Changing a minibinder against a DUF2007 domain-containing protein

The target is a DUF2007 domain-containing protein from Actinomycetota, possibly a single domain of it: MTTAEWQVLTALPHTIAVLLCGALRAEGLRAELERDALGVVYGLNSGGHATRVLVHPDDARPAFELLAELETPV

The starting binder is: ESDSFVRFLFKLLSRGTMKKFFKEFIEEQGGEFSDEFMKAYESIIDPMKKSPGKSKPIRKKLEKFLEYIEELQ

A model of the two together, with the target as the first chain:
């Protein structure tokens, strides 16, 4: 399976996408980066080119759970 | 919006696995940077844990840290 078939987890400014990808990999999840010119996430260092964070489909559930923890207000 | 950004990034950087990630990331870059980088990382994270609700001074440090990461790429 190539990364073209992987699940898009989110899109973030590139440096932040790199950090999230690293956190996912440190959890043992398969994650990759893909530059994306279409989206800028408002309120997360917006105004630059966004980068997609991709995850292997079998890792999608724990990856979305990690992202949800980061987005929780508390 | 600014507080949400700082909170998200604080949570991300404060995960216990991020220290491992940064150690491996810096070693891939040649290694000579790793001790100074890890001290800088810890000096940012320790104050952020103490005062997560006071984002303004922490945001400037965090932005400088992110610029530093960006330059390593």
């Amino acid at each position: 399976m190539t990364t073209a078939e992987w699940q898009v987890l989110t899109a973030l400014p590139h440096t932040i996408a790199v950090l999230l990808c690293g956190a996912l990999r440190a959890e043992g999840l398969r994650a990759e980066l893909e530059r994306d010119a279409l989206g800028v996430v408002y309120g997360l260092n917006s105004g630059g080119h966004a980068t997609r964070v991709l995850v292997h489909p079998d890792d999608a559930r724990p990856a979305f759970e990690l992202l949800a923890e980061l987005e929780t207000p508390v | 919006e600014s507080d949400s950004f700082v909170r998200f990034l604080f949570k991300l950087l404060s995960r216990g696995t991020m220290k491992k990630f940064f150690k491996e990331f810096i070693e891939e870059q040649g290694g000579e940077f790793s001790d100074e980088f890890m001290k800088a990382y810890e000096s940012i994270i320790d104050p952020m844990k103490k005062s997560p609700g006071k984002s303004k001074p922490i945001r400037k440090k965090l932005e400088k840290f992110l610029e530093y990461i960006e330059e390593l790429q």

Every structure and binding effect described here is predicted by computation, not measured.

Q: What does the change L12V, in helix 1, do to the starting binder?

A: It is computed to be unfavorable, so the starting design stays. Binder L12 rests against target L19, L20 and L70, whereas the variant cannot be placed reliably on the target. Valine is one carbon smaller and probably falls short of this leucine cluster.

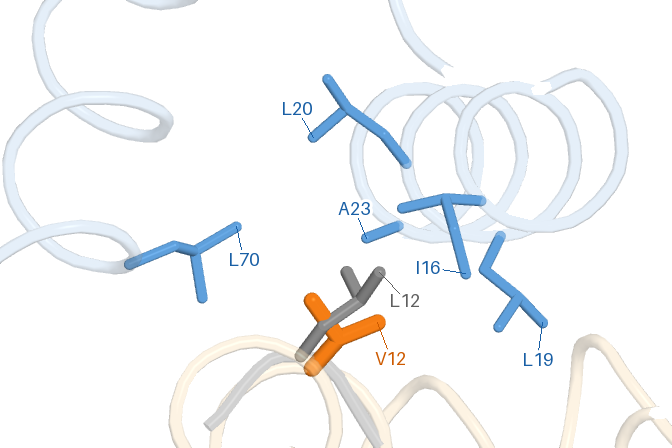
L12V near target L19, L20 and L70, with the old side chain gray, the new one orange and target residues blue. Dashes in these pictures mark polar contacts in a single prediction; some don't hold up in repeat predictions, and the text doesn't count them.

Q: How does F8L/K11Y, in the same helix, compare with the starting design?

A: It comes out far behind in the prediction and is dropped. Binder F8 lies against target L67, L70 and E71, while binder K11 hydrogen-bonds to the backbone of target E69, T72 and V74. The variant has no dependable bound structure. Losing either the ring at position 8 or the flexible hydrogen-bond donor at 11 could be responsible.

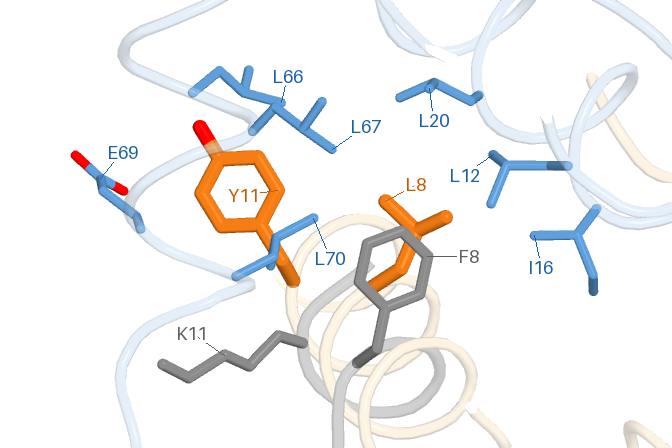
F8L/K11Y beside target L67, E69 and L70.

Q: What is the effect of K54V, in a binder loop?

A: The predicted effect is positive, and this becomes the best design so far. Neither lysine nor valine touches the target consistently, and binder R7 loses its packing and backbone hydrogen bond with target P73. The contacts do not explain the gain.

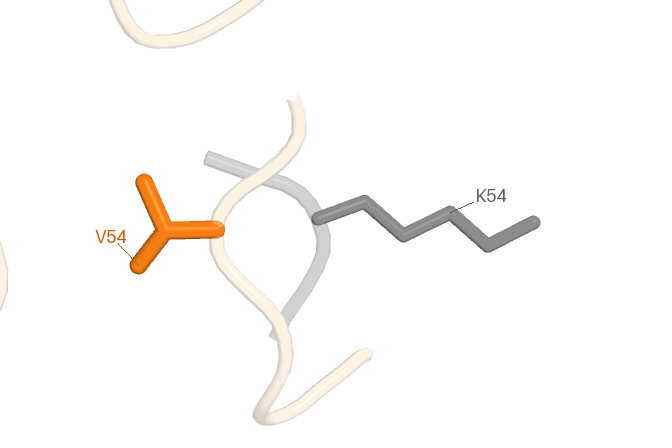
K54V, with no target residue near enough to show.

Q: With K54V in place, how does F5M/F21L fare?

A: It is expected to reduce affinity and is not kept. In helix 1, methionine retains F5's contact with target I16 and adds target L12. In helix 2, binder F21 covers target L19 and G22, but leucine only grazes G22. Binder F22 also loses target L19, so thinner packing there is a possible cause, though this pair cannot separate the two changes.

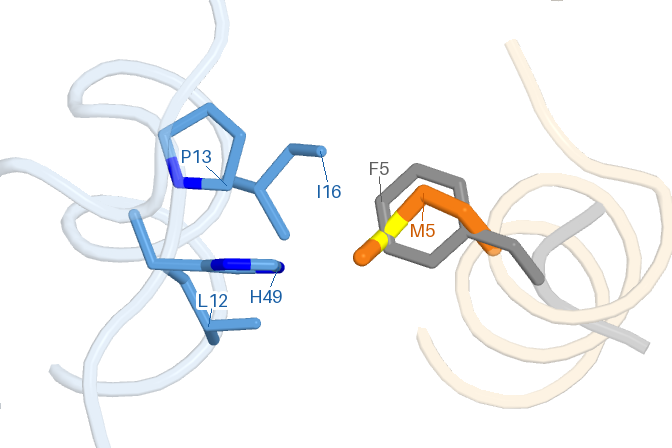
F5M near target L12, P13 and I16.

Q: What follows from E70S, in binder helix 4?

A: The variant comes out behind the best design so far in the prediction. Glutamate and serine both merely brush target T15, so the contacts offer no reason. Serine's lower preference for helices may play a part, and E70 stays.

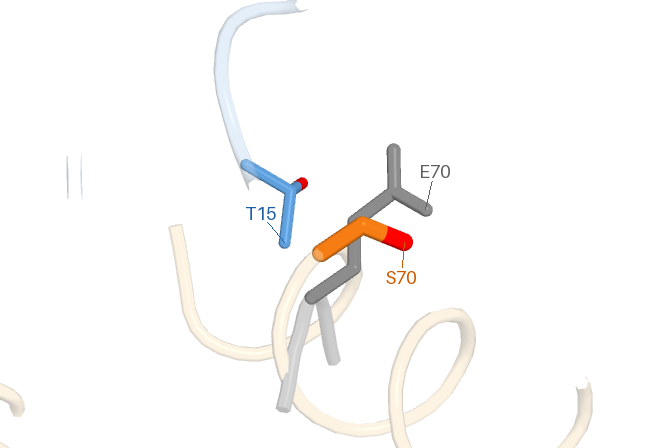
E70S next to target T15.

Q: How does the binder respond to L66S, also in helix 4?

A: The change is computed to be strongly unfavorable and is discarded. Binder L66 sits against target I16, and with serine no convincing complex emerges. A small polar side chain probably gives up that hydrophobic contact and may loosen the binder's own core.

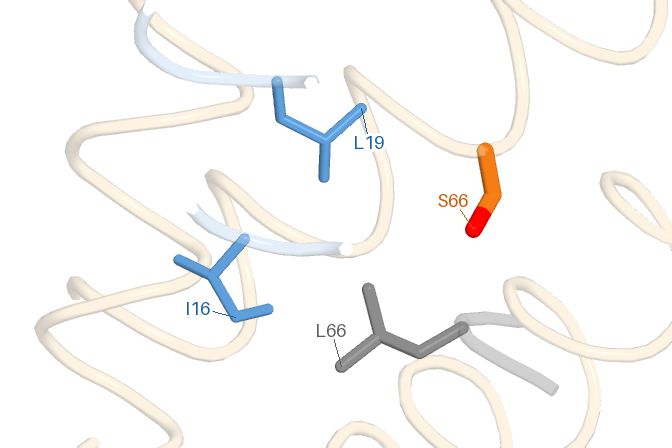
L66S overlaid on the earlier design's pose, near target I16 and L19.

Q: What about F8L/L66M?

A: The predicted effect is strongly negative, and neither change is kept. Binder F8 reaches target L12, L67, L70 and E71, of which leucine retains only L12 and L70. At binder position 66, methionine meets target T15 and L19 instead of I16. Both variants containing F8L fare very poorly, which suggests that the broad ring matters, but neither tests it alone.

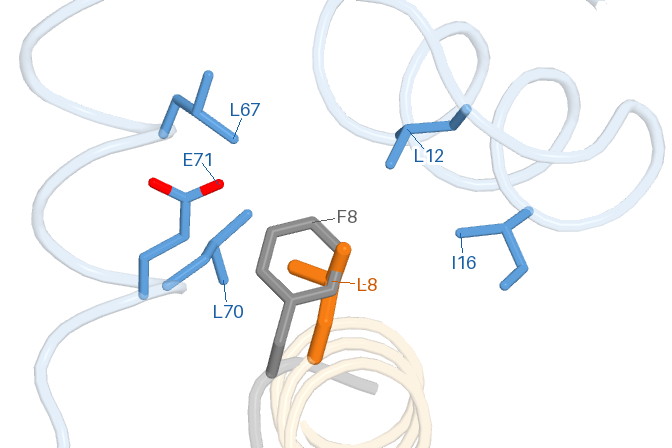
F8L among target L12, I16, L67, L70 and E71.

Q: What does Q73F do at the binder's C-terminus?

A: It is expected to reduce affinity, so glutamine remains. Q73 only skims target H14, T15 and V18. Phenylalanine settles against target T15, V18 and L19, and binder I69 also gains contact with L19. These added contacts leave the result unexplained, and they show that more hydrophobic packing need not improve a design.

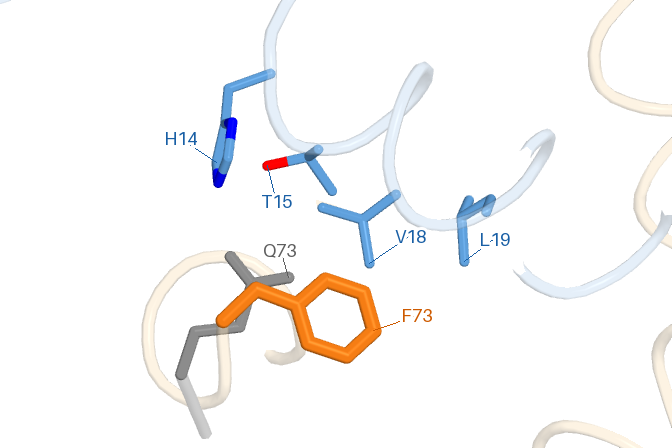
Q73F beside target H14, T15, V18 and L19.

Q: How does L12I/K50N compare with the best design so far?

A: It comes out ahead in the prediction, and both changes join K54V. Binder I12 keeps leucine's contacts with target L19, L20 and L70, while loop position 50 has no lasting target contact with either side chain. Binder K11 gains a hydrogen bond to the backbone of target V74, and binder R15 loses its packing against target L66. Isoleucine may preserve bulk that valine lacks, but the gain could come from either change.

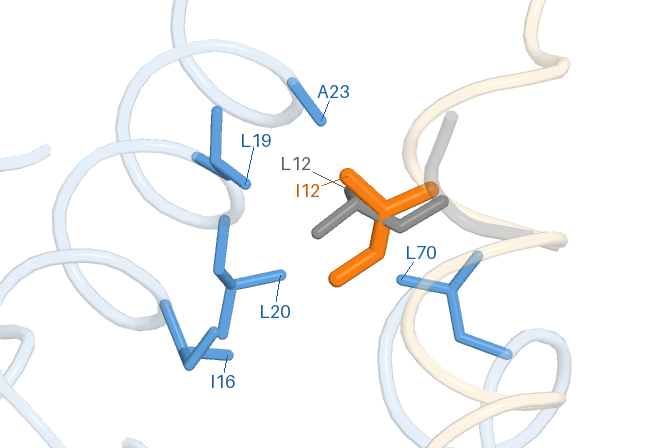
L12I facing target L19, L20 and L70.

Q: On this new background, what is the effect of T17A/K61M?

A: The pair is computed to be highly unfavorable and is set aside. Binder T17, in the loop after helix 1, leans on target A26, whereas binder K61 in helix 4 has no regular partner on the target. The variant's placement is too uncertain to read new contacts from it.

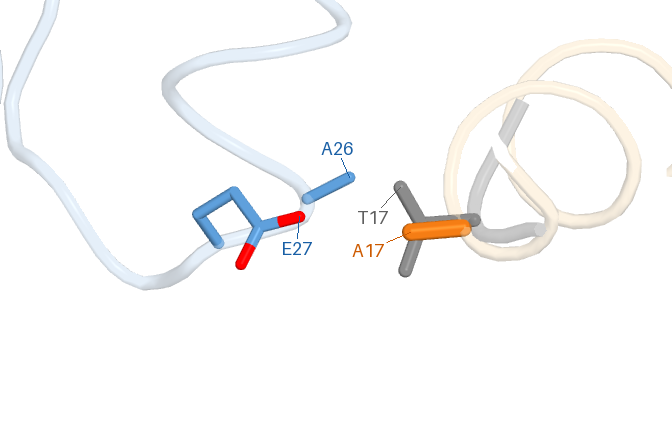
T17A from the paired variant, near target A26 and E27.

Q: And T17A by itself?

A: It comes out far behind in the prediction, so this change alone suffices for a large loss. Alanine still touches target A26, leaving no lost contact to blame. Threonine's hydroxyl, which hydrogen-bonds to target E27 in the starting design, may help to organize the loop. T17 is retained.

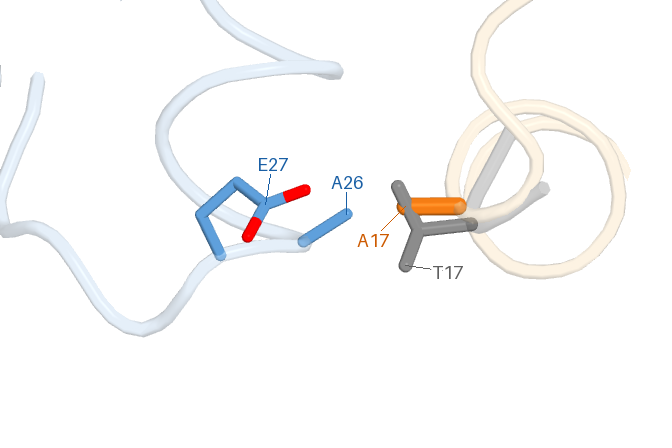
T17A alone, near target A26 and E27.

Q: What happens with F21L as a single change?

A: It is expected to reduce affinity greatly and is not adopted. Binder F21 lies over target G22, but leucine finds no stable contact and the binder shifts. Binder F22 loses target L19, binder L66 loses target I16, and binder K11 loses its hydrogen bond to target V74, although some new contacts form. Glycine leaves a flat patch on the target helix, which a ring plausibly covers better than leucine does.

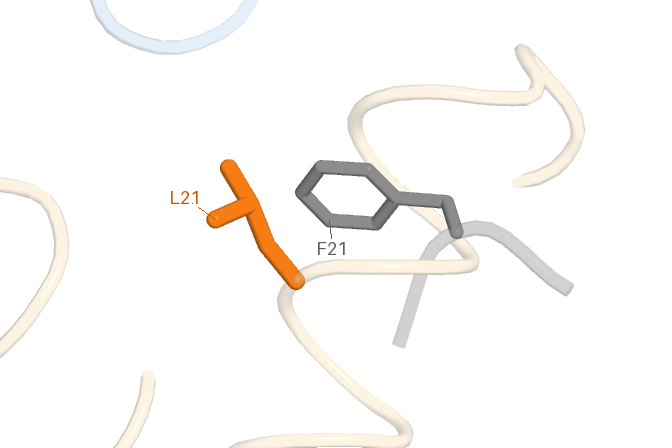
F21L with the old binder overlaid on the new pose and no target residue close enough to show.

Q: Where does R7Q/E36A stand against the best design so far?

A: Its predicted effect is large and negative, so both original residues stay. Binder position 7 trades a light touch on target P73 for one on V74, and position 36, in helix 3, has no persistent target contact before or after. The binder moves, losing the hydrogen bonds from its K11 to target V74 and from its Q73 to target H14. The harm may therefore be indirect, and it cannot be assigned to one change.

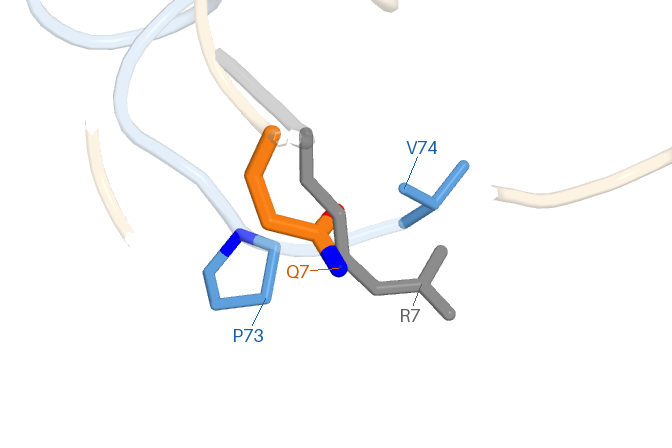
R7Q beside target P73 and V74.

Q: What does F5M do on its own?

A: It is computed to be about neutral and is not carried forward. Binder F5 contacts target P13 and I16, and methionine keeps I16. Binder F8 also picks up I16 as binder L66 lets go of it. Position 5 seems to accept another sizeable hydrophobic residue, which points to F21L as the likelier problem in F5M/F21L.

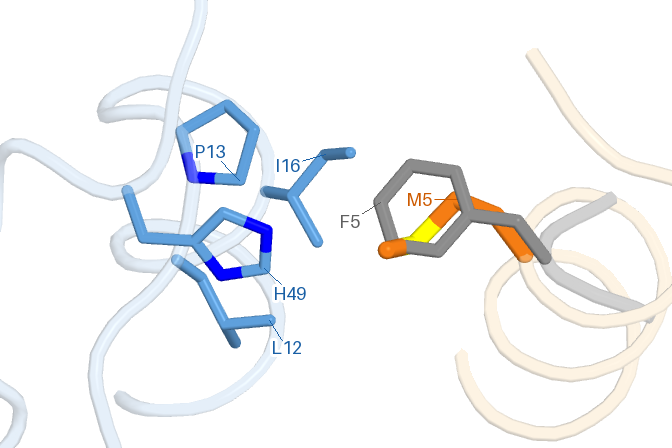
F5M alone, near target L12, P13, I16 and H49.

Q: How does F25V, in helix 2, fare?

A: It is expected to enhance affinity and gives the new best design so far. Binder F25 presses on target V18, while valine only lightly meets V18 and G22. The binder repositions: its F5 gains target T15 and L19, and its F8 gains target I16 while leaving target L12, L67 and E71. The smaller side chain may let the binder settle more comfortably along the target helix.

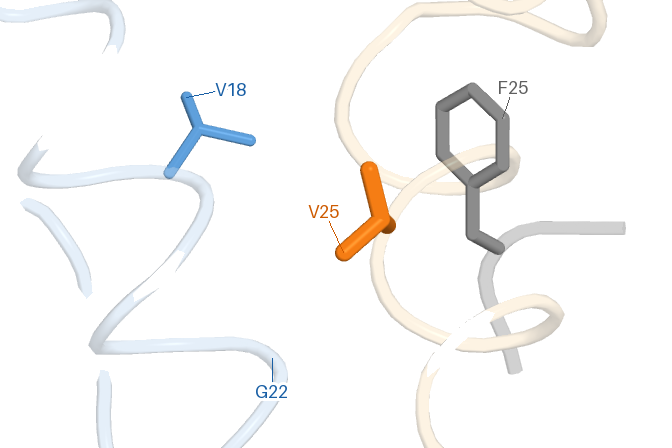
F25V near target V18 and G22, with the old binder overlaid on the new pose.

Q: With F25V included, what does E24R do?

A: The variant comes out far behind in the prediction, and E24 stays. This helix 2 glutamate lies against target G22 and R25, and with arginine there is no trustworthy bound arrangement. Placing a positive charge beside target R25 probably causes repulsion, and the longer side chain may also crowd the site.

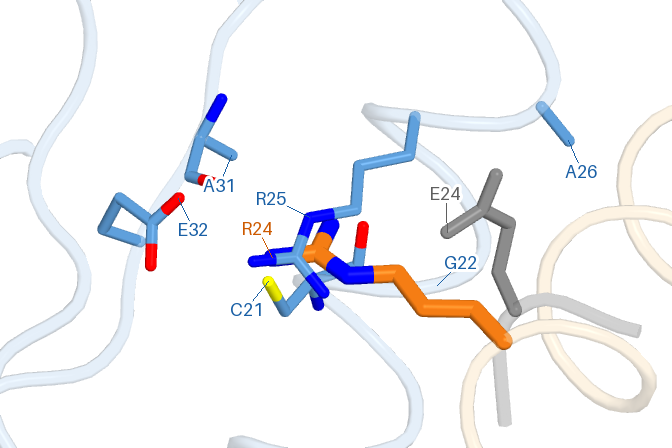
E24R overlaid on the earlier design's pose, near target G22, R25 and A26.

The best design overall carries L12I/F25V/K50N/K54V and comes out far ahead of the start, with a confidently predicted interface: ESDSFVRFLFKILSRGTMKKFFKEVIEEQGGEFSDEFMKAYESIIDPMKNSPGVSKPIRKKLEKFLEYIEELQ

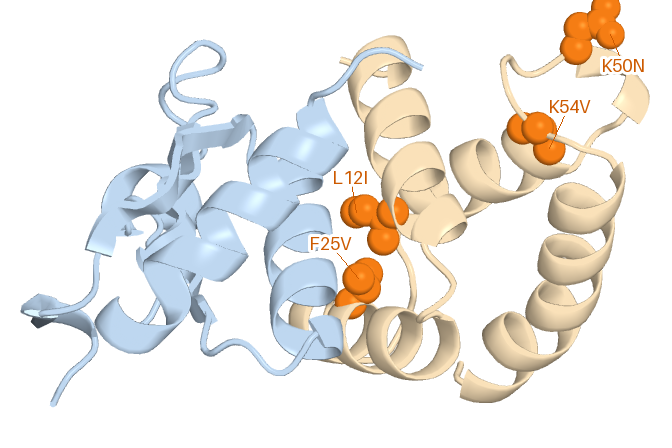
The final complex, with the target pale blue, the binder pale orange and side chains that differ from the start as orange spheres.

The predictions favor a binder that covers target I16, L19, L20 and L70 with substantial hydrophobic side chains from helix 1. That means phenylalanine or methionine at position 5, probably an aromatic ring at 8, and isoleucine or leucine rather than valine at 12. In helix 2 they favor phenylalanine at 21, over target G22, but the smaller valine at 25.

Around this patch, the favored design is polar. Binder K11 hydrogen-bonds to the backbone of the target's tail, binder R15 forms salt bridges with target E27 and E69, and binder T17 hydrogen-bonds to target E27. The acidic binder residues E24 and E28 meet target R25, with E28 forming a salt bridge.

The predictions argue against alanine at binder position 17, leucine at 21, arginine at 24, serine at 66 or 70, and phenylalanine at 73. They favor matching size and charge to each site over simply adding hydrophobic contact.